# Antibody Fv variants against an Acinetobacter HTH marR-type domain-containing protein

Target, the HTH marR-type domain-containing protein from Acinetobacter: MRCARMFSDEVNTILLPYQLNYSLWQVMFVIQEKQGCTSIEIAEYLNVSKPSIAKRTQILAQLNIVSQVQTEDRRQKKLVLSPSGQKMYLQCAAEIDQFEQQLIQHLNQQEILRSVQVLHQISNALEASKAGTNHE

Starting Fv, with heavy (H:) and light (L:) chains each numbered sequentially: VH: EVQLVQSGAEVKKPGESLKISCKGSGYTSSVLIIGWVRQMPGKGLEWMGDIVVDKSIAYYSEKFKVQVTISADKSISTAYLQWSSLKASDTAMYYCARLLPSLGPSLAYWGQGTLVTVSS VL: DIVMTQTPLSLSVTPGQPASISCRSSQSLDEEGFASRLHWYLQKPGQSPQLLIYEVSKRFEGVPDRFSGSGSGTDFTLKISRVEAEDVGVYYCMQTLTDQPTFGQGTKVEIK

Structure prediction before any mutation:
């Protein structure tokens, strides 16, 4: 909990010159990872409400980072990174990657791999619990 | 120190091809974005396009999109501006500049310019 | 495309006096709660352009504090509080709000 918050705070410092924050970055990341996606897909991936994603995408559109593409006129609007957004994403991703490497460069690689496995198991347990609760 | 070094001046005839270069050095980021700017004699600045050198992804001005090709060679940190068939109206100074998304984006560091003269 | 119009196109200034250059965009550059993507460049005689101000009012590294920028919407201003001989050249504004960046036509600043 504290580690995740401290990490996002440091990433916010990296993003500030670009007029971004971690929440906006997460949306850009999902759009890039999926090479375009719907706001429903973003909300599902991030486990965040649809109204929150709608607000973030509106901000990114105002910044000319995200645009909409109507691939088949099926009333599903696909979100993509604009040319400006792609350039911004690549630069931010490089800086964040560098920061992440600096964080872990002195850590034992086996400890990191084991920690990832444990976090994976916790995440799977949480997803199973969520499926049994009649929440979304 | 960030430096952009452009290829030397060119004197060409209409119909000839040309490829000019811009080599970057002194940057610490793995991402290099180079923009090209034209300045016709006695005129102002015109953005022509830019390229993410590491990915060879180019973005063009609508005005210049069909007139030039922008390309890159990541292995030598170099961007290129190329004409397949020069016109006399291509006579201009051509600058490259490093585009920094964190500055707006804006063109923060500029090359020395390449003078291209096309005369019949 | 967003047209950037600079006034005046030419300016003669007595050394030590202030100078003011205007840049008007054909569309608003406002981004609610965010800095506008409006930048200023100086091209000294025989030299490449250099960045002075980015995002309306932010001075680039090494730019003297006599240079300041302001504005919003469609109207932006570059001010030089006391013009020096080294400030001679052509000043350009540039917008990068859209994926088709455009420059103003330039303002030539000369010393009387």
């Amino acid at each position: 909990m504290r580690c995740a918050r401290m990490f996002s705070d440091e990433v916010n410092t990296i993003l500030l010159p670009y007029q971004l924050n971690y929440s906006l970055w997460q949306v850009m990341f999902v759009i890039q990872e999926k090479q375009g996606c719907t706001s429903i897909e973003i909300a599902e991936y991030l486990n965040v409400s649809k109204p929150s994603i709608a607000k973030r995408t509106q901000i990114l559109a105002q910044l000319n980072i995200v645009s909409q593409v109507q691939t088949e006129d099926r009333r599903q609007k696909k979100l993509v990174l604009s040319p400006s957004g792609q350039k911004m994403y690549l630069q931010c991703a490089a800086e964040i990657d560098q920061f992440e490497q600096q964080l872990i460069q002195h850590l034992n690689q086996q400890e990191i791999l084991r920690s990832v496995q444990v976090l994976h198991q916790i995440s799977n347990a949480l997803e199973a619990s969520k499926a049994g609760t009649n929440h979304e | 120190e960030v430096q952009l070094v452009q290829s030397g001046a060119e004197v060409k005839k209409p119909g000839e091809s040309l490829k000019i270069s811009c080599k970057g050095s002194g940057y610490t980021s793995s991402v290099l974005i180079i923009g090209w700017v034209r300045q016709m004699p006695g005129k102002g600045l015109e953005w022509m396009g830019d390229i993410v050198v590491d990915k060879s992804i180019a973005y063009y001005s609508e005005k210049f999109k069909v007139q030039v090709t922008i390309s890159a060679d990541k292995s030598i940190s170099t961007a290129y501006l190329q004409w397949s068939s020069l016109k006399a109206s291509d006579t201009a100074m051509y600058y490259c500049a490093r585009l920094l998304p964190s500055l707006g984006p804006s063109l923060a560091y500029w090359g020395q310019g390449t003078l291209v003269t096309v005369s019949s | 495309d967003i047209v950037m119009t600079q006034t005046p196109l030419s300016l003669s200034v007595t050394p030590g006096q202030p100078a003011s250059i205007s840049c008007r965009s054909s569309q608003s550059l406002d981004e609610e709660g965010f800095a506008s993507r409006l930048h200023w460049y100086l091209q000294k005689p025989g030299q490449s352009p250099q960045l002075l101000i980015y995002e309306v009012s932010k001075r680039f590294e090494g730019v003297p504090d006599r240079f300041s920028g302001s504005g919003s919407g469609t109207d932006f201003t570059l001010k030089i509080s006391r013009v020096e001989a080294e400030d001679v050249g052509v000043y350009y504004c540039m917008q990068t709000l859209t994926d088709q960046p455009t420059f103003g036509q330039g303002t030539k600043v000369e010393i009387k």

None of these binders has been made or tested; all structures and binding effects are computed predictions.

## L:L97H and L:P101Y

In this model, L:L97H and L:P101Y together appear to leave the Fv better at binding the target. Both sit in CDR-L3. L:H97 only grazes target N64, giving up the leucine's backbone hydrogen bond, while L:Y101 hydrogen-bonds to target K87 where proline has no steady contact.

Elsewhere, H:Y59 gains packing against target Q86, H:L99 meets K87 and L:D99 adds a hydrogen bond to target S84, though H:V31 leaves target Q91. The tyrosine's reach is a plausible cause, but neither substitution is tested alone. Both are carried forward.

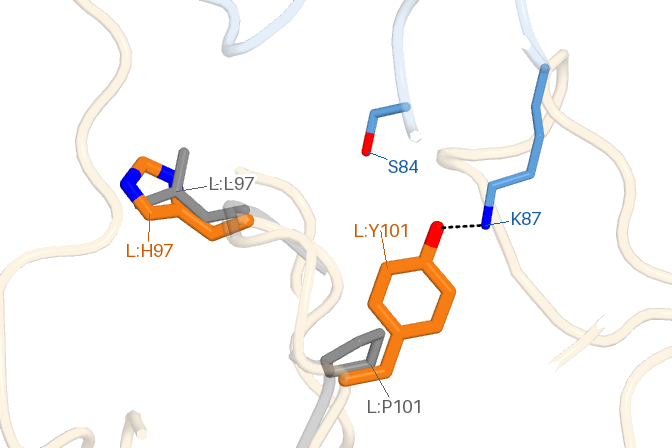
L:L97H and L:P101Y beside target S84 and K87, with old side chains in gray, new ones in orange and target residues in blue. Dashes in these pictures mark polar contacts in a single prediction; the text counts only contacts that most of the models share.

## L:A35S

The binder with L:A35S is predicted to roughly match the best design so far. This CDR-L1 position makes a backbone hydrogen bond to target Q19 with either side chain, so the added hydroxyl seems to offer little. Alanine stays.

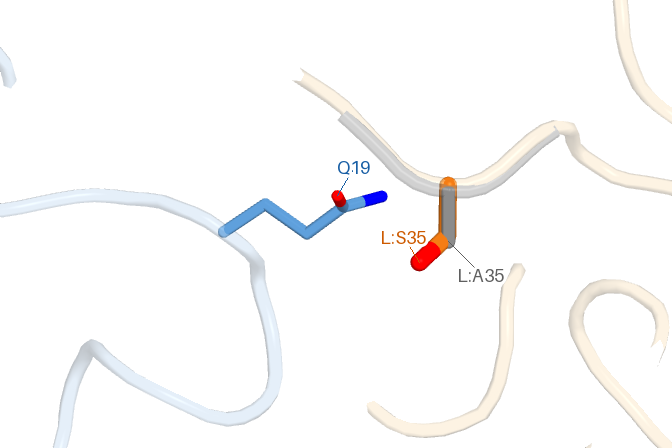
L:A35S beside target Q19.

## H:Y59V

The computed verdict on H:Y59V is reduced binding. In CDR-H2, the tyrosine lies against target P83, Q86 and K87 and hydrogen-bonds to Q86. Valine reaches only P83, and L:E31 also loses its contact with target L63. A short branched side chain probably cannot replace the broad ring and its hydroxyl, and tyrosine is kept.

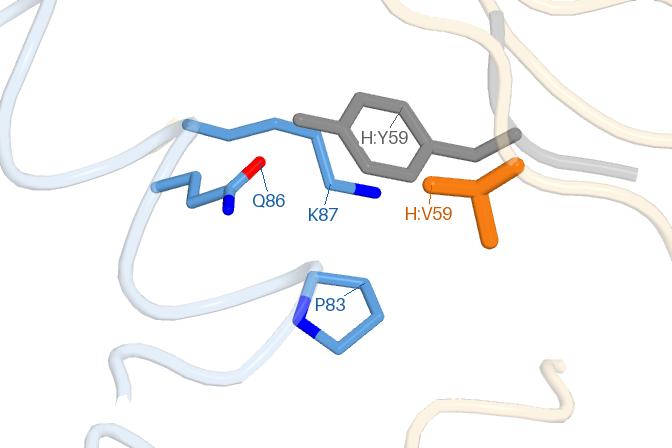
H:Y59V with target P83, Q86 and K87.

## H:S102A and L:D99E

For predicted binding, the pairing of H:S102A and L:D99E is harmful. In CDR-H3, alanine rests against target Y18 just as serine does. In CDR-L3, glutamate keeps the aspartate's contacts with target P83 and S84 and adds packing against S84, but hydrogen-bonds to target S82 instead of N64. L:E31 comes away from target L63.

The longer acid may fit this site less well, although the two effects cannot be separated. Neither substitution is kept.

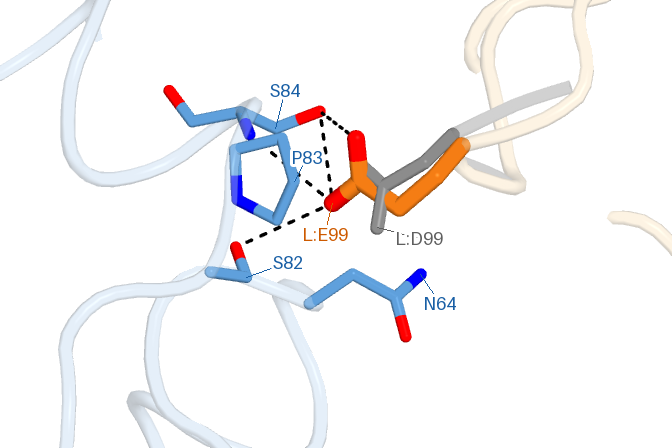
L:D99E with target N64, S82, P83 and S84.

## L:E31V

In the presence of L:E31V, modelled binding appears enhanced. The CDR-L1 glutamate touches target L63, whereas valine covers both Q62 and L63. On the other chain, H:V31 regains its contact with target Q91. A compact nonpolar side chain probably suits the leucine's surface better than a carboxylate that prefers water. This variant becomes the best design so far.

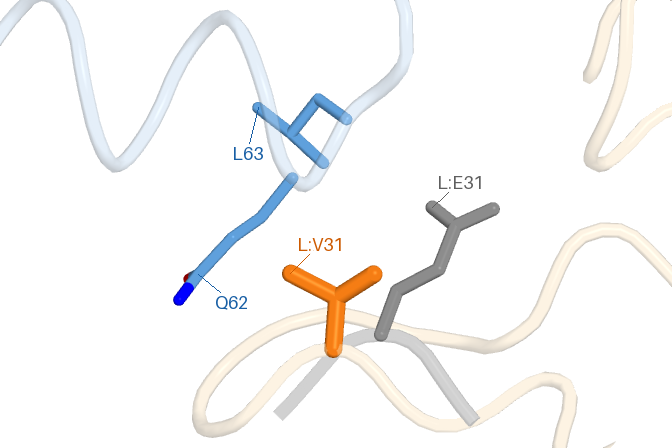
L:E31V beside target Q62 and L63.

## H:K55Y and H:L107F

In this model, H:K55Y with H:L107F appears to leave the Fv no better or worse at binding. Tyrosine in CDR-H2 leans on target L90 as lysine does, and neither leucine nor phenylalanine at the CDR-H3 position makes lasting contact with the target. The rings find no new partners, and neither is carried forward.

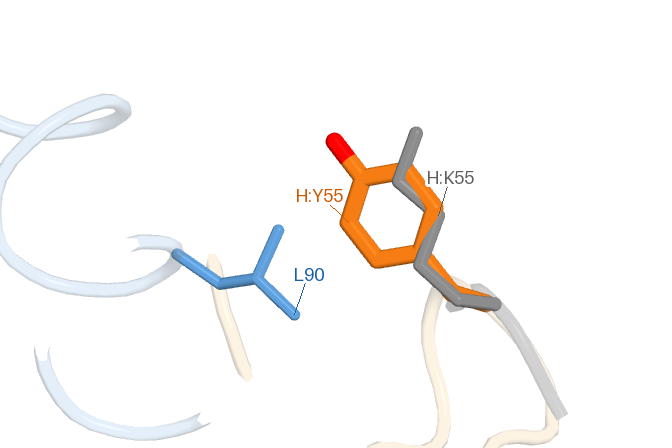
H:K55Y beside target L90.

## L:D99S

The binder with L:D99S is predicted to underperform the best design so far by a wide margin. Serine still hydrogen-bonds to target N64 and S84 and touches P83, but the bond to the S84 backbone disappears. The size of the loss suggests that the aspartate's charge and reach matter, since a carboxylate is a good partner for a backbone NH. Aspartate stays.

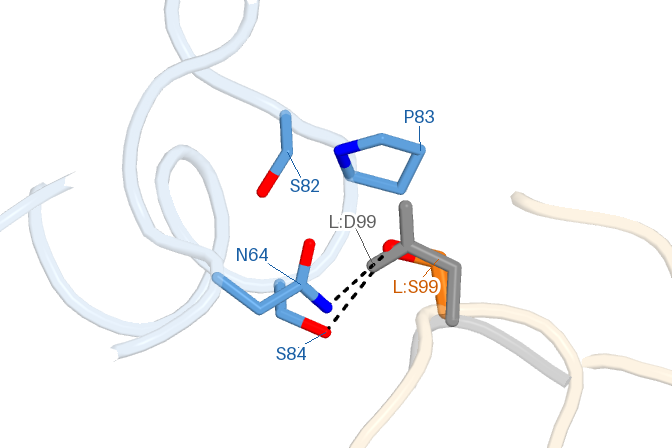
L:D99S with target N64, S82, P83 and S84.

## H:V52Y and L:V31L

The modelled verdict on H:V52Y with L:V31L is reduced binding. Tyrosine in CDR-H2 contacts only target L90, as valine does, while L:L31 keeps target L63 but loses Q62. L:H97 gains a backbone hydrogen bond to target N64 as L:D99 loses its own bond to that residue. H:D50 no longer packs against target K87, nor H:K55 against L90.

The extra bulk may displace neighbouring residues, but either substitution could be responsible. Both valines remain.

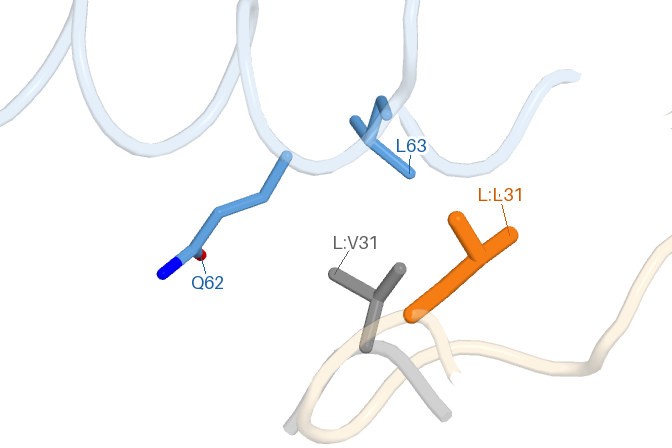
L:V31L beside target Q62 and L63.

## H:S30L

For predicted binding, H:S30L is inconsequential. The CDR-H1 serine just brushes target A94, while leucine settles against A94 and Q98. The added contact brings no clear benefit, for reasons the contacts alone do not reveal, and serine is retained.

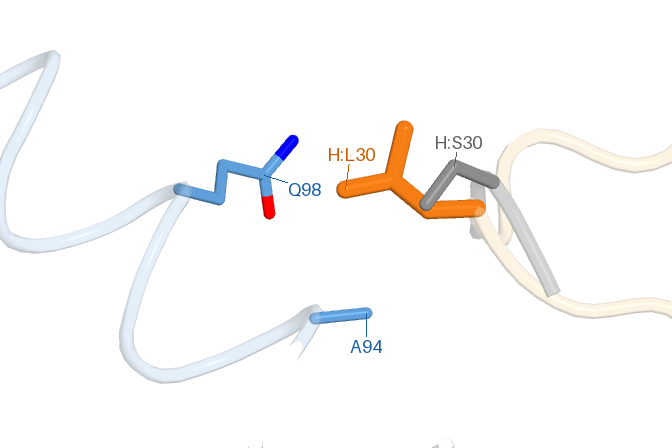
H:S30L with target A94 and Q98.

## H:S29V and H:D50K

In the presence of H:S29V and H:D50K, computed binding appears greatly diminished. In the best design so far, H:S29 in CDR-H1 hydrogen-bonds to target Q91, and H:D50 in CDR-H2 forms a salt bridge with target K87. The variant cannot be placed reliably on the target, so its contacts are unknown.

Valine lacks the serine's hydroxyl, and lysine would set a positive charge beside K87. Repulsion is a reasonable suspect, though this pair does not isolate it. Both substitutions are dropped.

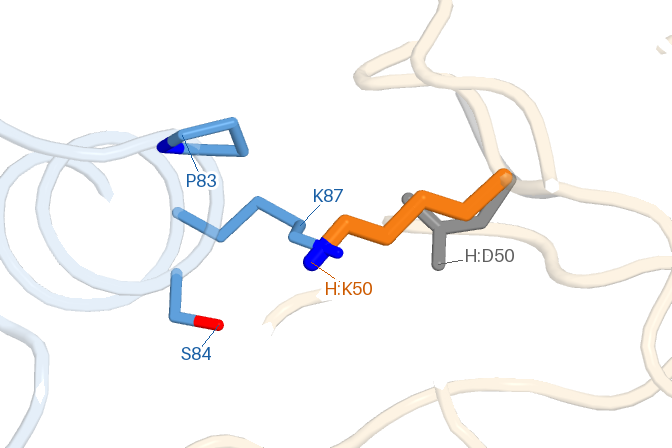
H:D50K, with the variant laid onto the earlier design's pose, near target P83, S84 and K87.

## L:E55D

In this model, L:E55D appears to leave binding about where it is. The CDR-L2 glutamate skims target P17 and Q19, and the shorter aspartate skims only Q19. With the charge preserved and the contact so light, there seems little to gain or lose. Glutamate stays.

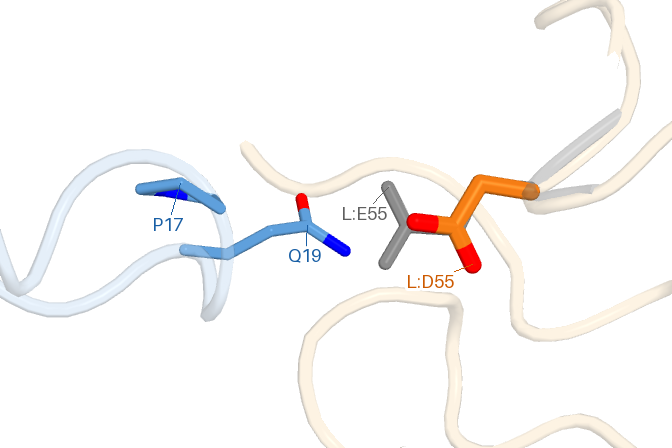
L:E55D beside target P17 and Q19.

## H:V52I and L:A35P

The binder with H:V52I and L:A35P is expected to underperform the best design so far. Isoleucine keeps the contact with target L90 and extends to K87, while H:D50 loses its packing against that lysine. Proline touches target Q19 but lacks the alanine's backbone hydrogen bond to it.

Proline has no backbone NH to donate, and isoleucine may crowd the site around K87. Either could explain the result, and neither is kept.

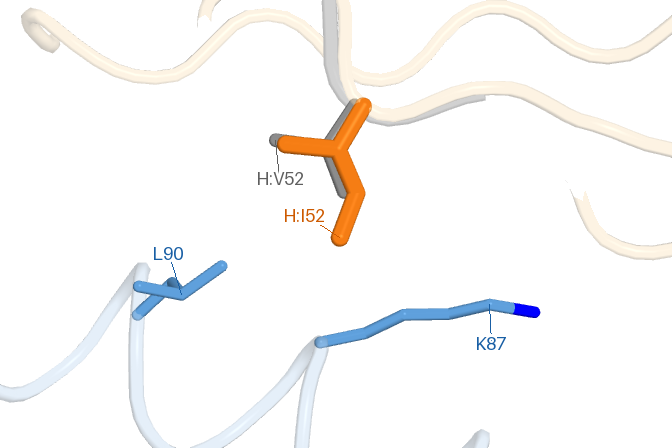
H:V52I with target K87 and L90.

## H:K55M

The predicted verdict on H:K55M is essentially unchanged binding. Lysine lies against target L90, whereas methionine hardly reaches it. Together with the earlier tyrosine variant, this suggests that neither the charge nor close packing at this position contributes much. Lysine is retained.

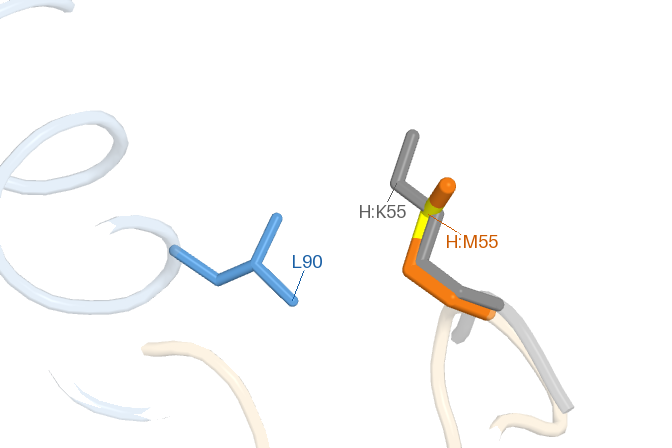
H:K55M beside target L90.

## H:P105L

For modelled binding, H:P105L is beneficial. The CDR-H3 proline has no persistent contact with the target, but leucine reaches target S84 and K87. Around it, H:P101 takes up packing against K87 as H:L99 lets go, and L:Y101 gains a hydrogen bond to S84.

Leucine probably fills space beside the hydrocarbon part of the lysine, and removing proline may also let the loop adjust. The substitution is carried forward.

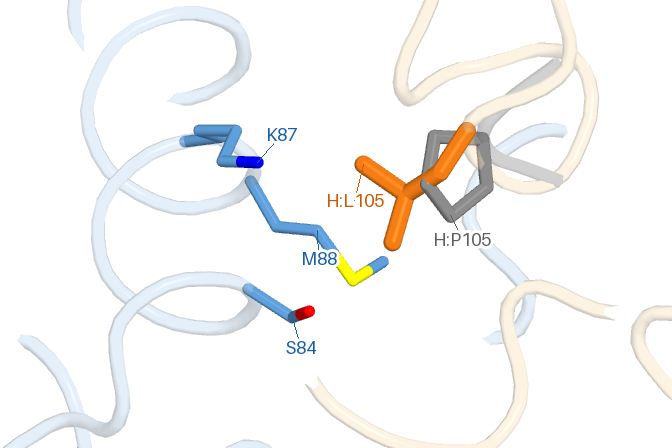
H:P105L with target S84, K87 and M88.

## H:D50W

In the presence of H:D50W, predicted binding appears sharply diminished. Aspartate both packs against target K87 and pairs with its charge, while the tryptophan variant yields no trustworthy bound arrangement. This single substitution shows that the position is sensitive in its own right. Loss of the salt bridge would fit both this result and the one involving H:D50K, though so would excess bulk. Aspartate stays.

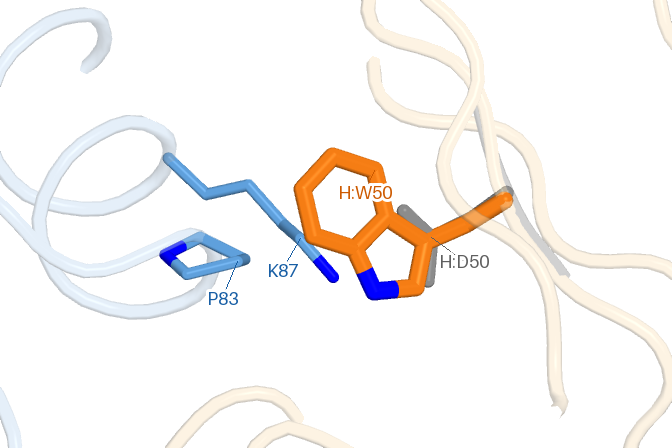
H:D50W, with the variant laid onto the earlier design's pose, near target P83 and K87.

## H:V31I

In this model, H:V31I appears to make the Fv neither better nor worse at binding. Isoleucine keeps the CDR-H1 valine's contact with target Q91 and also reaches A94. As with H:S30L, more nonpolar surface near A94 seems to earn little, and valine is kept.

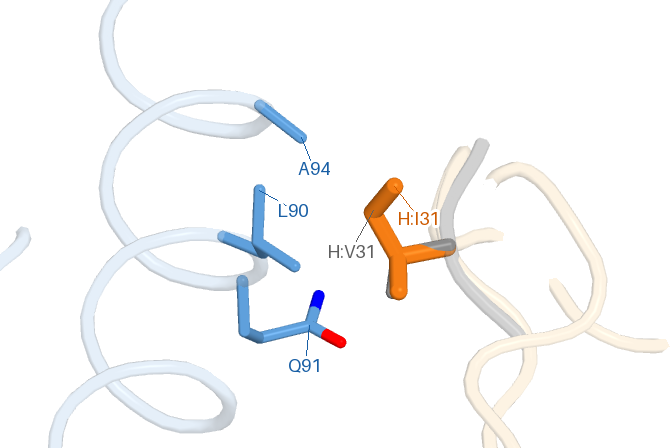
H:V31I with target L90, Q91 and A94.

## H:L105P and L:A35P

The binder with H:L105P and L:A35P is predicted to fall short of the best design so far. Restoring the CDR-H3 proline removes the leucine's packing against target S84 and K87. H:P101 also loses K87, and L:Y101 its hydrogen bond to S84. L:P35 again touches target Q19 without the backbone hydrogen bond.

Reversing the favorable H:P105L could account for the decline by itself, so the cost of L:A35P remains uncertain. Neither substitution is kept.

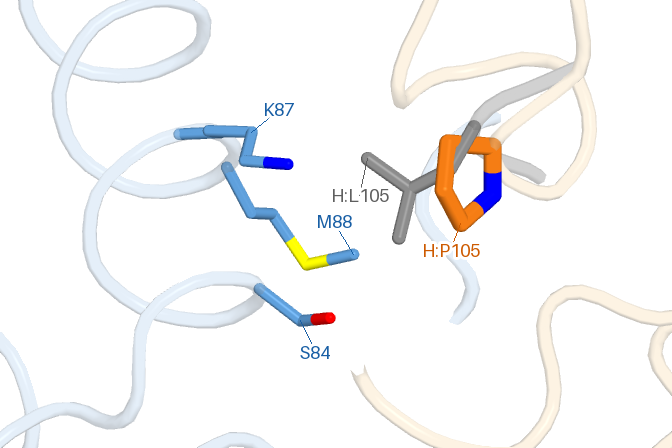
H:L105P with target S84, K87 and M88.

## The design with L:E31V, L:L97H, L:P101Y and H:P105L

The best design overall carries L:E31V, L:L97H, L:P101Y and H:P105L. It is predicted to bind far better than the starting Fv, and its interface is modelled with confidence.

Final sequence: VH: EVQLVQSGAEVKKPGESLKISCKGSGYTSSVLIIGWVRQMPGKGLEWMGDIVVDKSIAYYSEKFKVQVTISADKSISTAYLQWSSLKASDTAMYYCARLLPSLGLSLAYWGQGTLVTVSS VL: DIVMTQTPLSLSVTPGQPASISCRSSQSLDVEGFASRLHWYLQKPGQSPQLLIYEVSKRFEGVPDRFSGSGSGTDFTLKISRVEAEDVGVYYCMQTHTDQYTFGQGTKVEIK

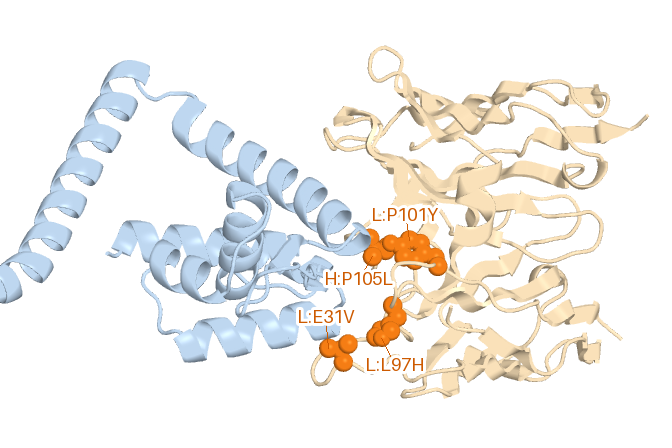
The whole final complex, with the target in pale blue, the binder in pale orange and side chains that differ from the start as orange spheres.

## What this target wants from a binder

The predictions favor an interface centred on target S84 and K87, with an aspartate for each. H:D50 pairs with K87, and L:D99 hydrogen-bonds to target N64 and S84, including the S84 backbone. Around them, the favored side chains combine reach with packing or hydrogen bonding: H:Y59 along target P83, Q86 and K87, and H:L105 and L:Y101 at S84 and K87. The benefit of L:Y101 is seen only together with L:H97.

At target Q62 and L63, the predictions prefer the compact, nonpolar L:V31 to glutamate. L:F34 against target Q19, I59 and L63, and H:P101 against target Y18, K87, M88 and Q91, also form part of the modelled interface, but no variant tests them.

The predictions argue most strongly against replacing H:D50 with a bulky residue or shortening L:D99 to serine, and plainly against trimming H:Y59 to valine. Paired substitutions give less certain warnings about H:D50K, H:S29V, H:S102A, L:D99E, L:A35P and larger side chains at H:V52 or L:V31. Replacing H:K55, shortening L:E55 or adding nonpolar contact near target A94 makes little difference to predicted binding.